User: The target is CLUMA_CG000664, isoform A, from Clunio marinus.

Target sequence: MATPITPDDWKKIELIKIIEKYDVLYRRDKIKEIREKNEAWQMVLAEYRLIDEETDEESCRRLWRIIRGQFVASQPKVYTLAPYLKFLLVSIVPI

Starting nanobody, numbered sequentially: EVQLVESGGGVVQPGGSLRLSCVASRITSRRRAIAWYRQTPGNQRDWLATILFLGTELYADSVKGRFTVSRDNAKNTVYLQMNSLRPEDTALYYCRDMKTNYWGQGTLVTVSS

This is the structural model for those sequences.
Amino acid sequence: MATPITPDDWKKIELIKIIEKYDVLYRRDKIKEIREKNEAWQMVLAEYRLIDEETDEESCRRLWRIIRGQFVASQPKVYTLAPYLKFLLVSIVPI
Amino acid sequence: EVQLVESGGGVVQPGGSLRLSCVASRITSRRRAIAWYRQTPGNQRDWLATILFLGTELYADSVKGRFTVSRDNAKNTVYLQMNSLRPEDTALYYCRDMKTNYWGQGTLVTVSS
Repeated sequence: MATPITPDDWKKIELIKIIEKYDVLYRRDKIKEIREKNEAWQMVLAEYRLIDEETDEESCRRLWRIIRGQFVASQPKVYTLAPYLKFLLVSIVPI
Repeated sequence: EVQLVESGGGVVQPGGSLRLSCVASRITSRRRAIAWYRQTPGNQRDWLATILFLGTELYADSVKGRFTVSRDNAKNTVYLQMNSLRPEDTALYYCRDMKTNYWGQGTLVTVSS
């Protein structure tokens, strides 16, 4: 019963796939150093600029916050991008 | 100024299969996000499938399970494998480069007995 994925969602999927590689950005079960998180964001930015050359770190962080917020706020309903966010269900607050 | 050329269209019987190719030239990167669309007269182009820059494959509900998008980066080519074709799949098929928004010229697929 998921809503259709649209072209507006495609860049979000790409960002999600990149962020999944850096668990410091989404694991809640340990205290994370700000330096480690900042380094992870630089890696995310470098890769995401291959897709969206004009983006910056602030924009990437904001987009991630929106996606994560929409995912959490949609529960228990099915969020359109939920299939790409399953790694959050293990690492973030249970529904 | 990327150039995209579709090919592989033709006439096929219902239930048949066809593979379309989208060849990119004049490119600076072999890895591209490419989307397939089709159009019937008097209608807007309908999105069918996309292969994203990182390799994720997306499909419209109307073609899931019948169509498969894939990529051969060595040949700068994206494919659309179409199986179990039906008369309503008859259309002009286009590929689109999602970075530049350039379209190919289209390749005609006709499904009829």

Every structure and effect on binding here comes from computation, not experiment.

The first step is L52K/L58Y, in the nanobody's CDR2. What happens?

Advisor: The pair is predicted to be very damaging. In the starting design both leucines lie against the target's W10 and I13, and L52 also reaches its E14. The variant cannot be placed reliably. A charge or a bulky ring may disrupt this hydrophobic patch, but their effects cannot be separated. The starting design remains the reference, the best so far.

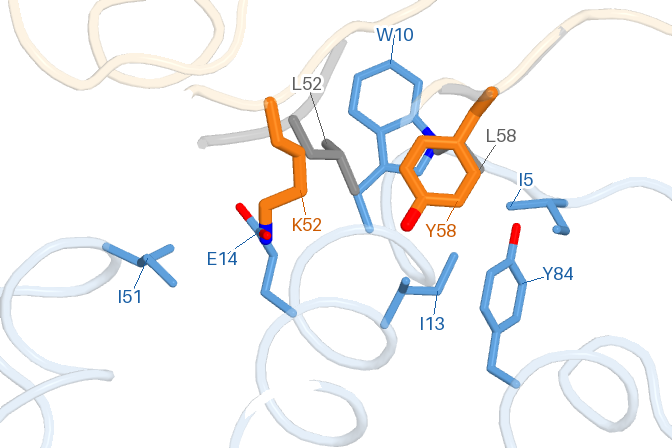
L52K/L58Y laid onto the earlier pose near target W10, I13 and E14, with old side chains gray, new ones orange and target residues blue. These views use one predicted model apiece and draw its polar contacts as dashes; the text follows the consensus of the predictions, so the two can differ.

User: What about L52D/F53R, also in CDR2?

Advisor: This variant is far less likely to bind, by the model, and has no dependable docked position. The original F53 rests on target L50 and I51 while its backbone hydrogen-bonds to target E14. Both substitutions put charges where nonpolar side chains were, and D52 might also repel E14.

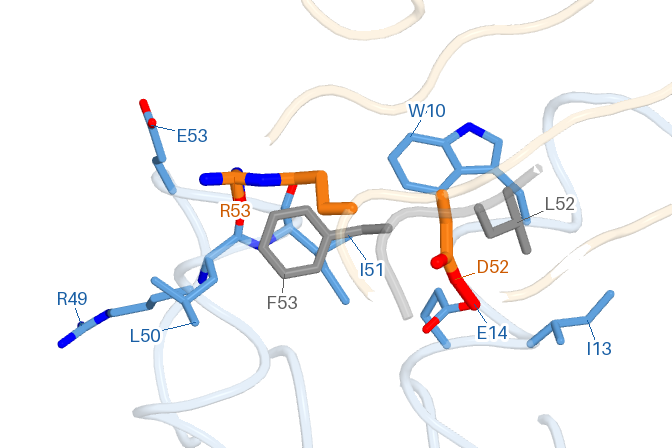
L52D/F53R with target W10, E14, L50 and I51.

User: And L52F/L54I?

Advisor: These are expected to hurt badly. The binder's L54 contacts target I18 and I51 and makes a backbone hydrogen bond to E14, but the variant's contacts are too uncertain to compare. Both new residues are hydrophobic, so shape may matter at one or both positions.

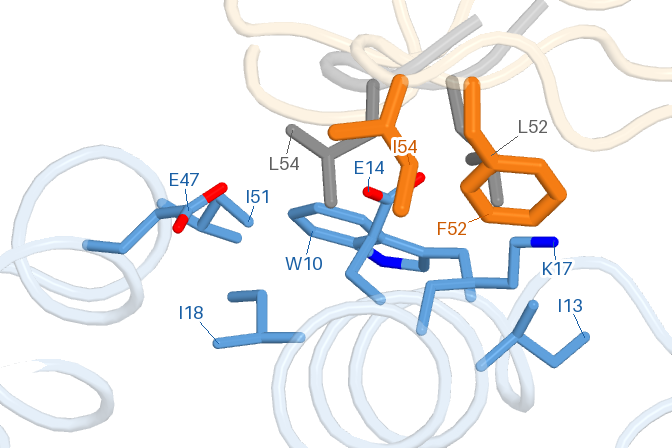
L52F/L54I with target W10, E14, I18 and I51.

User: Next is L58V/M98L, spanning CDR2 and CDR3.

Advisor: This is expected to be a stronger binder, and it becomes the reference. V58 gives up leucine's contact with target W10, keeps I13 and picks up I5. L98 sits against W10, as methionine did. A shorter residue at 58 or a less flexible one at 98 may fit better, though neither is tested alone.

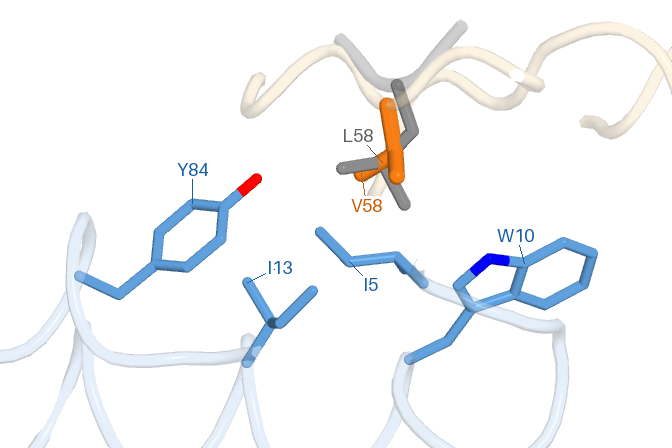
L58V with target I5, W10 and I13.

User: What does L52I do by itself?

Advisor: It is predicted to be severely damaging. Leucine's contacts with target W10, I13 and E14 give way to an unresolved binding mode. Isoleucine is just as large and nonpolar but branches nearer the backbone, which suggests that the site needs leucine's particular shape.

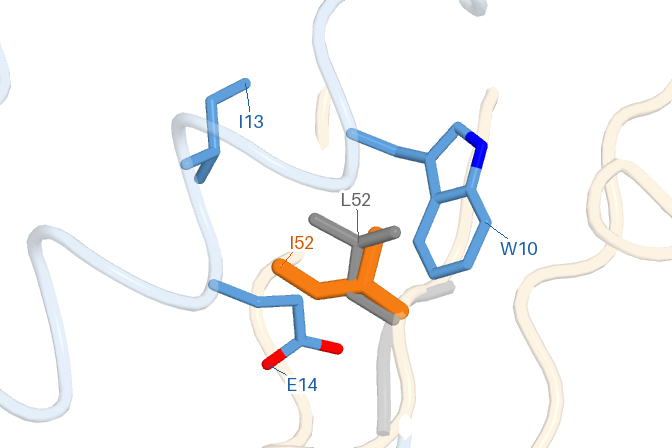
L52I with target W10, I13 and E14.

User: How about R96Y, in CDR3?

Advisor: By the model, binding becomes much less likely. R96 only grazes target W10, yet with tyrosine the complex has no trustworthy arrangement. So light a contact does not explain the loss.

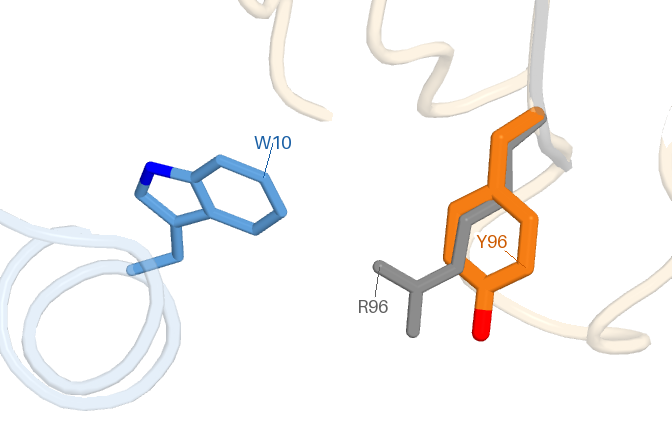
R96Y laid onto the earlier pose beside target W10.

User: What if F53K is combined with K99W in CDR3?

Advisor: A far weaker binder is expected, with no clear placement on the target. Lysine replaces the ring that meets target L50 and I51, while tryptophan adds bulk where K99 just brushes target L50 and E53. Either could be responsible.

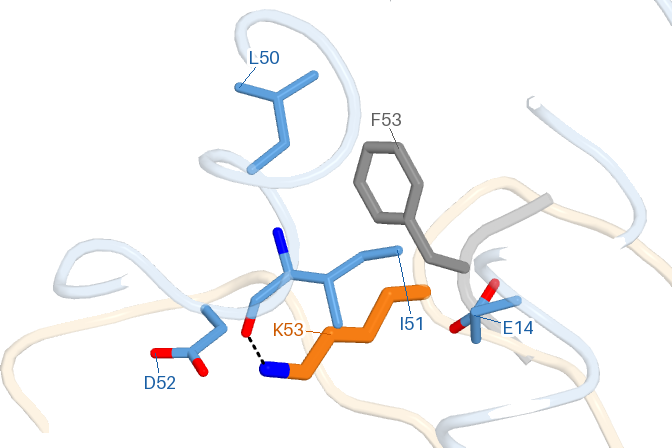
F53K with target E14, L50 and I51.

User: And F53I alone?

Advisor: This substitution is predicted to be advantageous and joins the reference. I53 keeps the backbone hydrogen bond to target E14 and the contact with I51, but lets go of L50. Elsewhere, binder L54 gains a contact with I51, and target W10 trades the binder's A35, W47 and T50 for A33. The smaller side chain may let the nanobody settle differently.

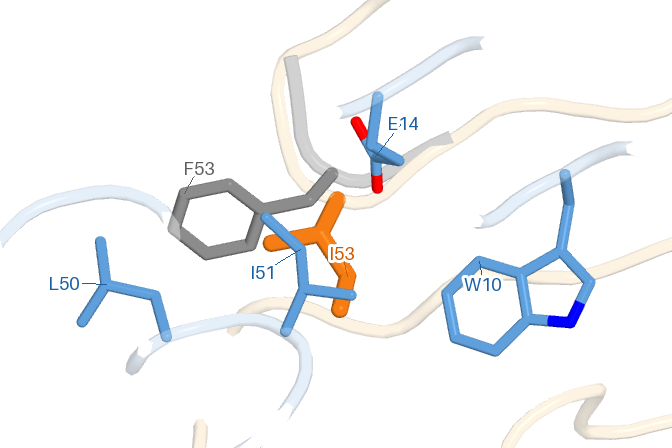
F53I with target W10, E14, L50 and I51.

User: What follows from I53H?

Advisor: It is expected to hurt, so isoleucine stays. Histidine preserves the hydrogen bond and the contact with target I51, and also leans on E14. No lost contact accounts for the result, though a polar ring may suit I51 less well than an aliphatic side chain does.

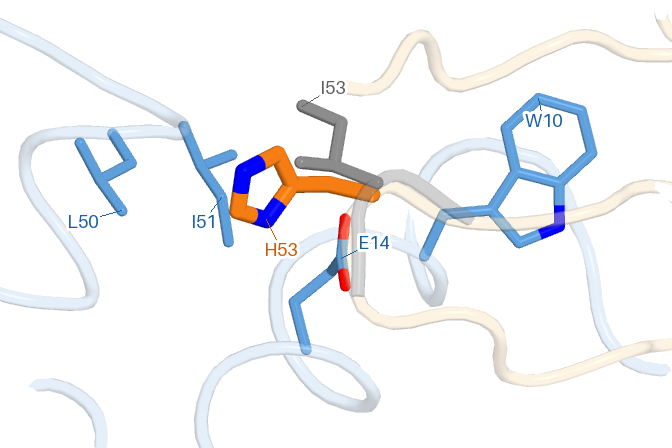
I53H with target E14, L50 and I51.

User: The next step is L54Y/L98I.

Advisor: The pair makes binding far less likely, by the model. L54 touches target E14, I18, E47 and I51, whereas Y54 keeps only I18 and loses the backbone hydrogen bond to E14. I98 retains target W10 but not P7. W10 also shifts from binder A33 back to A35, W47 and T50. Tyrosine may be too large for its site, although I98 could share the blame.

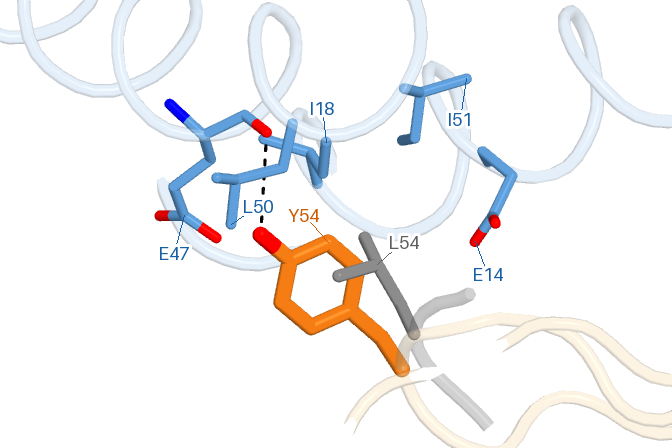
L54Y with target E14, I18, E47 and I51.

User: What about L52N?

Advisor: Asparagine is expected to hurt greatly, and it leaves the docking uncertain. It roughly resembles leucine in outline, but its polar amide is probably a poor partner for target W10 and I13. Together with L52I, this suggests that both shape and hydrophobicity count here.

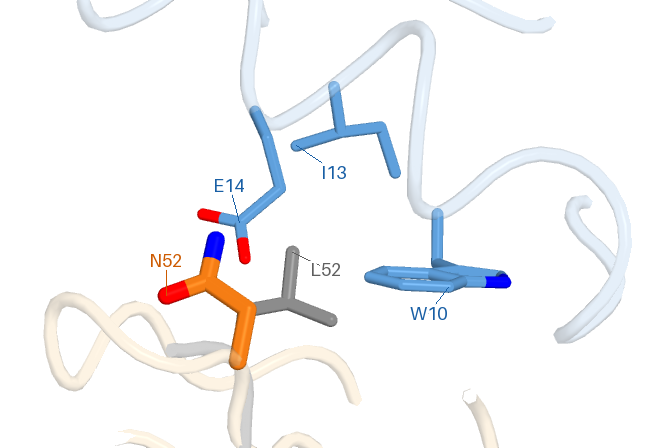
L52N laid onto the earlier pose near target W10, I13 and E14.

User: How does A33M, in CDR1, fare?

Advisor: The prediction is that it is highly damaging. A33 lies against target W10, and with methionine the model finds no convincing complex. There may be too little room beside the tryptophan for a long side chain.

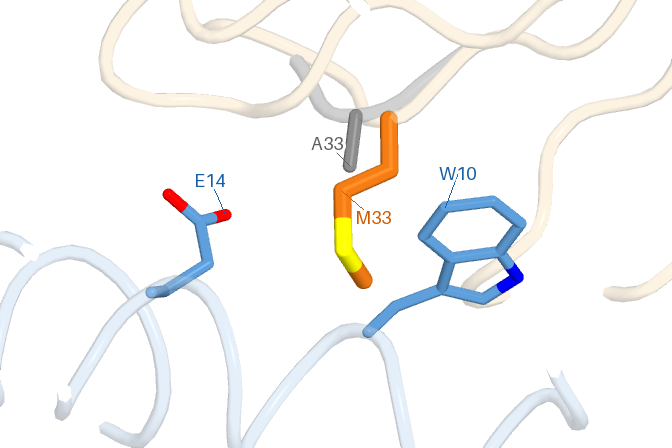
A33M with target W10 and E14.

User: And A33F/V58I?

Advisor: This is expected to be a much weaker binder. F33 still meets target W10, and I58 adds W10 and I13 to valine's contact with I5. Binder W47 leaves target I5 and P7 for W10, which binder T50 now touches too. The extra bulk may force a poorer seating, so added contacts need not mean a better fit.

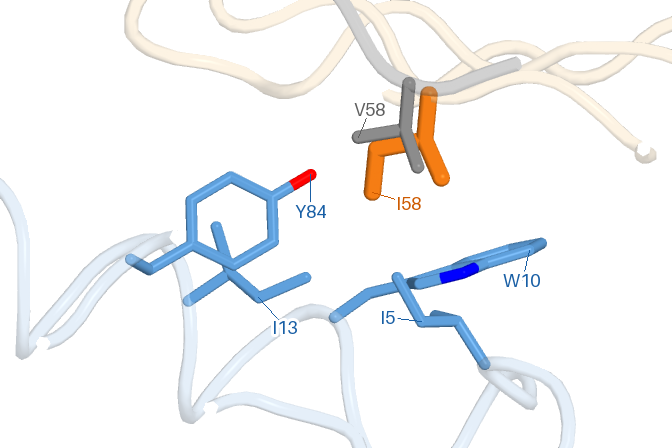
V58I with target I5, W10 and I13.

User: What is the effect of T56F in CDR2 together with L98K?

Advisor: They are predicted to be very damaging, and the variant's position is unclear. T56 only skims target I13, K17 and Y84, while L98 rests against target P7 and W10. A charge on that nonpolar surface is a plausible cause, but so is crowding by F56.

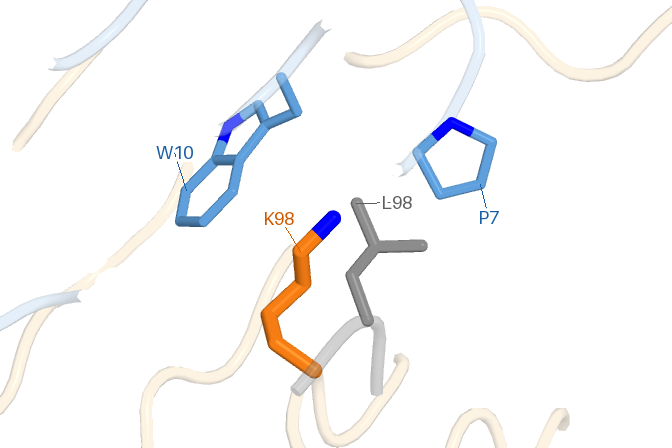
L98K with target P7 and W10.

User: How about R31I, in CDR1?

Advisor: It is predicted to be tolerated, with essentially no change. Neither arginine nor isoleucine makes a lasting contact with the target, which may be why the swap matters so little. The reference keeps R31.

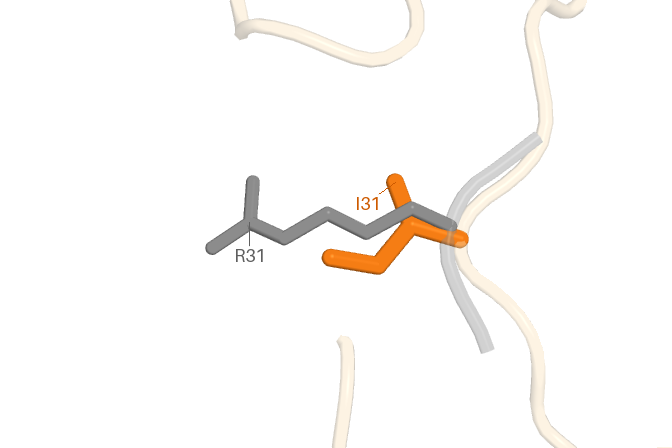
R31I, with no target residue close enough to be drawn.

User: What does T50P do in CDR2?

Advisor: The variant is much less likely to bind, by the model. T50 lightly touches target P7, whereas P50 meets W10, which also gains binder W47 and loses A33. Proline lacks a backbone NH and could distort the strand that leads into the CDR2 loop.

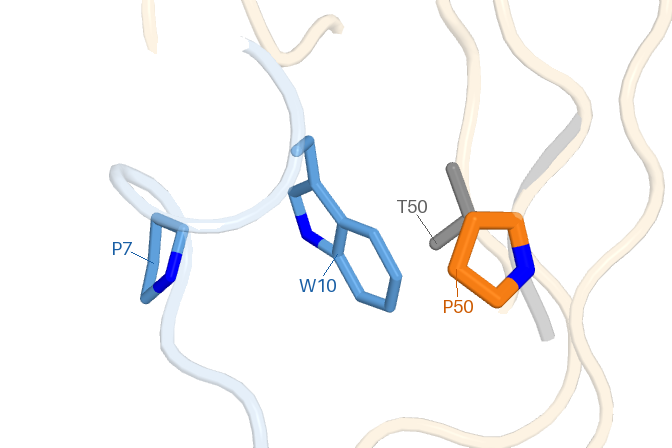
T50P with target P7 and W10.

User: And A33P with N101D in CDR3?

Advisor: Together they are expected to help, and they form the new reference. P33 keeps alanine's contact with target W10, and D101 reaches target P7, where asparagine had no stable partner. Binder W47 moves from target I5 and P7 to A2, T3 and P4, while binder L52 leaves W10. A compact proline may fit where longer side chains do not, but the gain cannot be assigned to either substitution.

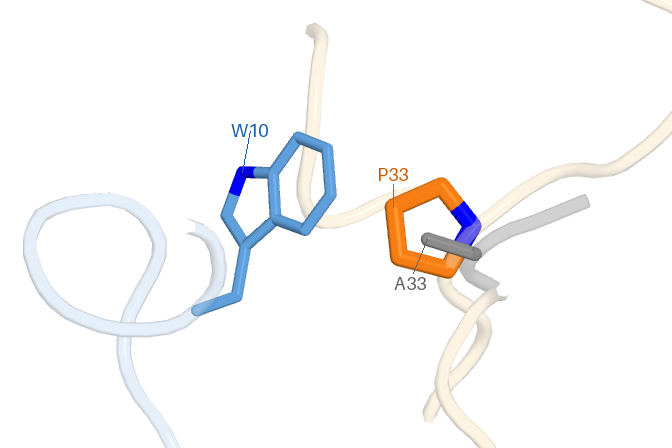
A33P beside target W10.

User: What about L52P?

Advisor: It is expected to hurt severely. In this reference L52 contacts target I5, I13 and E14, and with proline no reliable arrangement emerges. Proline lacks leucine's reach and constrains the backbone, again suggesting a close fit at this position.

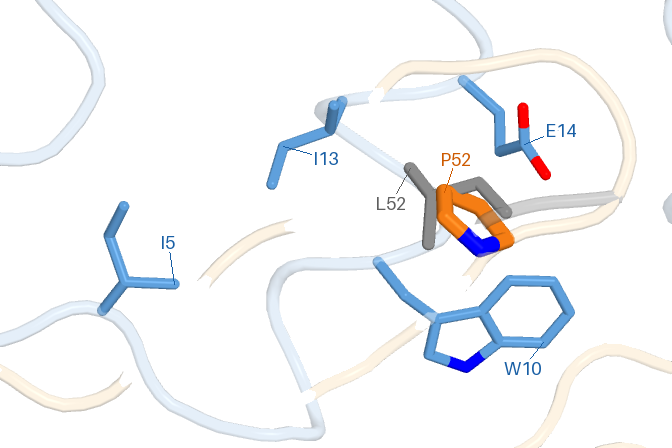
L52P with target I5, I13 and E14.

User: And R31I/T50D?

Advisor: The pair is predicted to be tolerated, performing about as well as the reference, which is kept. I31 loses arginine's faint contact with target L50. D50 touches target I5, as threonine does, and adds a hydrogen bond to its backbone, while binder V58 gains a contact with I5. The cost of partly burying a charge may offset the new bond.

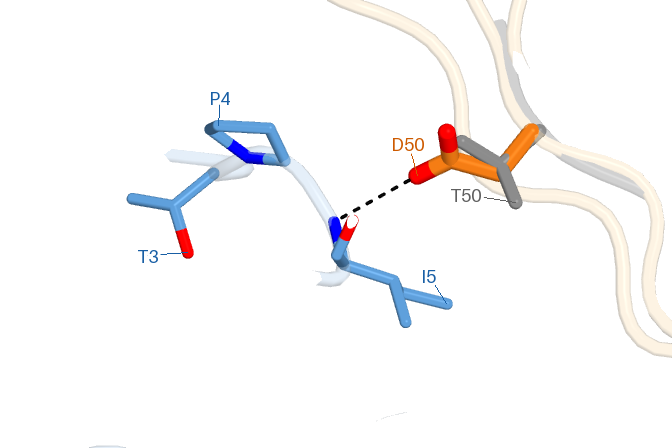
T50D with target T3, P4 and I5.

User: Which design is best overall?

Advisor: It carries A33P/F53I/L58V/M98L/N101D and is expected to be a far stronger binder than the starting design, although its modelled interface is only moderately certain.

Final sequence: EVQLVESGGGVVQPGGSLRLSCVASRITSRRRPIAWYRQTPGNQRDWLATILILGTEVYADSVKGRFTVSRDNAKNTVYLQMNSLRPEDTALYYCRDLKTDYWGQGTLVTVSS

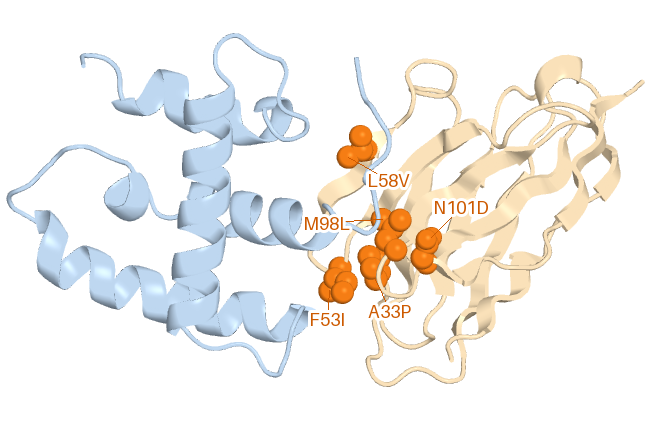
The whole final complex, with the target pale blue, the binder pale orange and side chains that differ from the start as orange spheres.

User: What does this target want from a binder?

Advisor: The predictions favor compact, mostly nonpolar side chains against its helices and N-terminal loop. In the final model, target W10 is surrounded by the binder's P33, I53, L98 and K99, and it also hydrogen-bonds to the backbone of L98. Target E14 hydrogen-bonds to the backbone at binder positions 53 and 54. The target's N-terminal loop meets binder W47 at A2 to P4, binder T50, L52 and L98 at I5, and binder R96, L98 and D101 at P7.

In CDR2, the model favors leucine at 52, against target I5, I13 and E14, where even isoleucine is damaging. It prefers isoleucine at 53, beside target I51, to phenylalanine or histidine. Leucine at 54 spans target I18, E47, L50 and I51. P33, V58, L98 and D101 are favored too, though each is supported only as part of a pair. Position 31 tolerates isoleucine, and alongside it position 50 accepts aspartate.

The predictions argue against replacing L52, long or bulky residues at 33, proline at 50 and tyrosine at 96. Less certainly, since the evidence comes from paired substitutions, they also disfavor charges at 53 or 98 and aromatic rings at 54, 56, 58 or 99.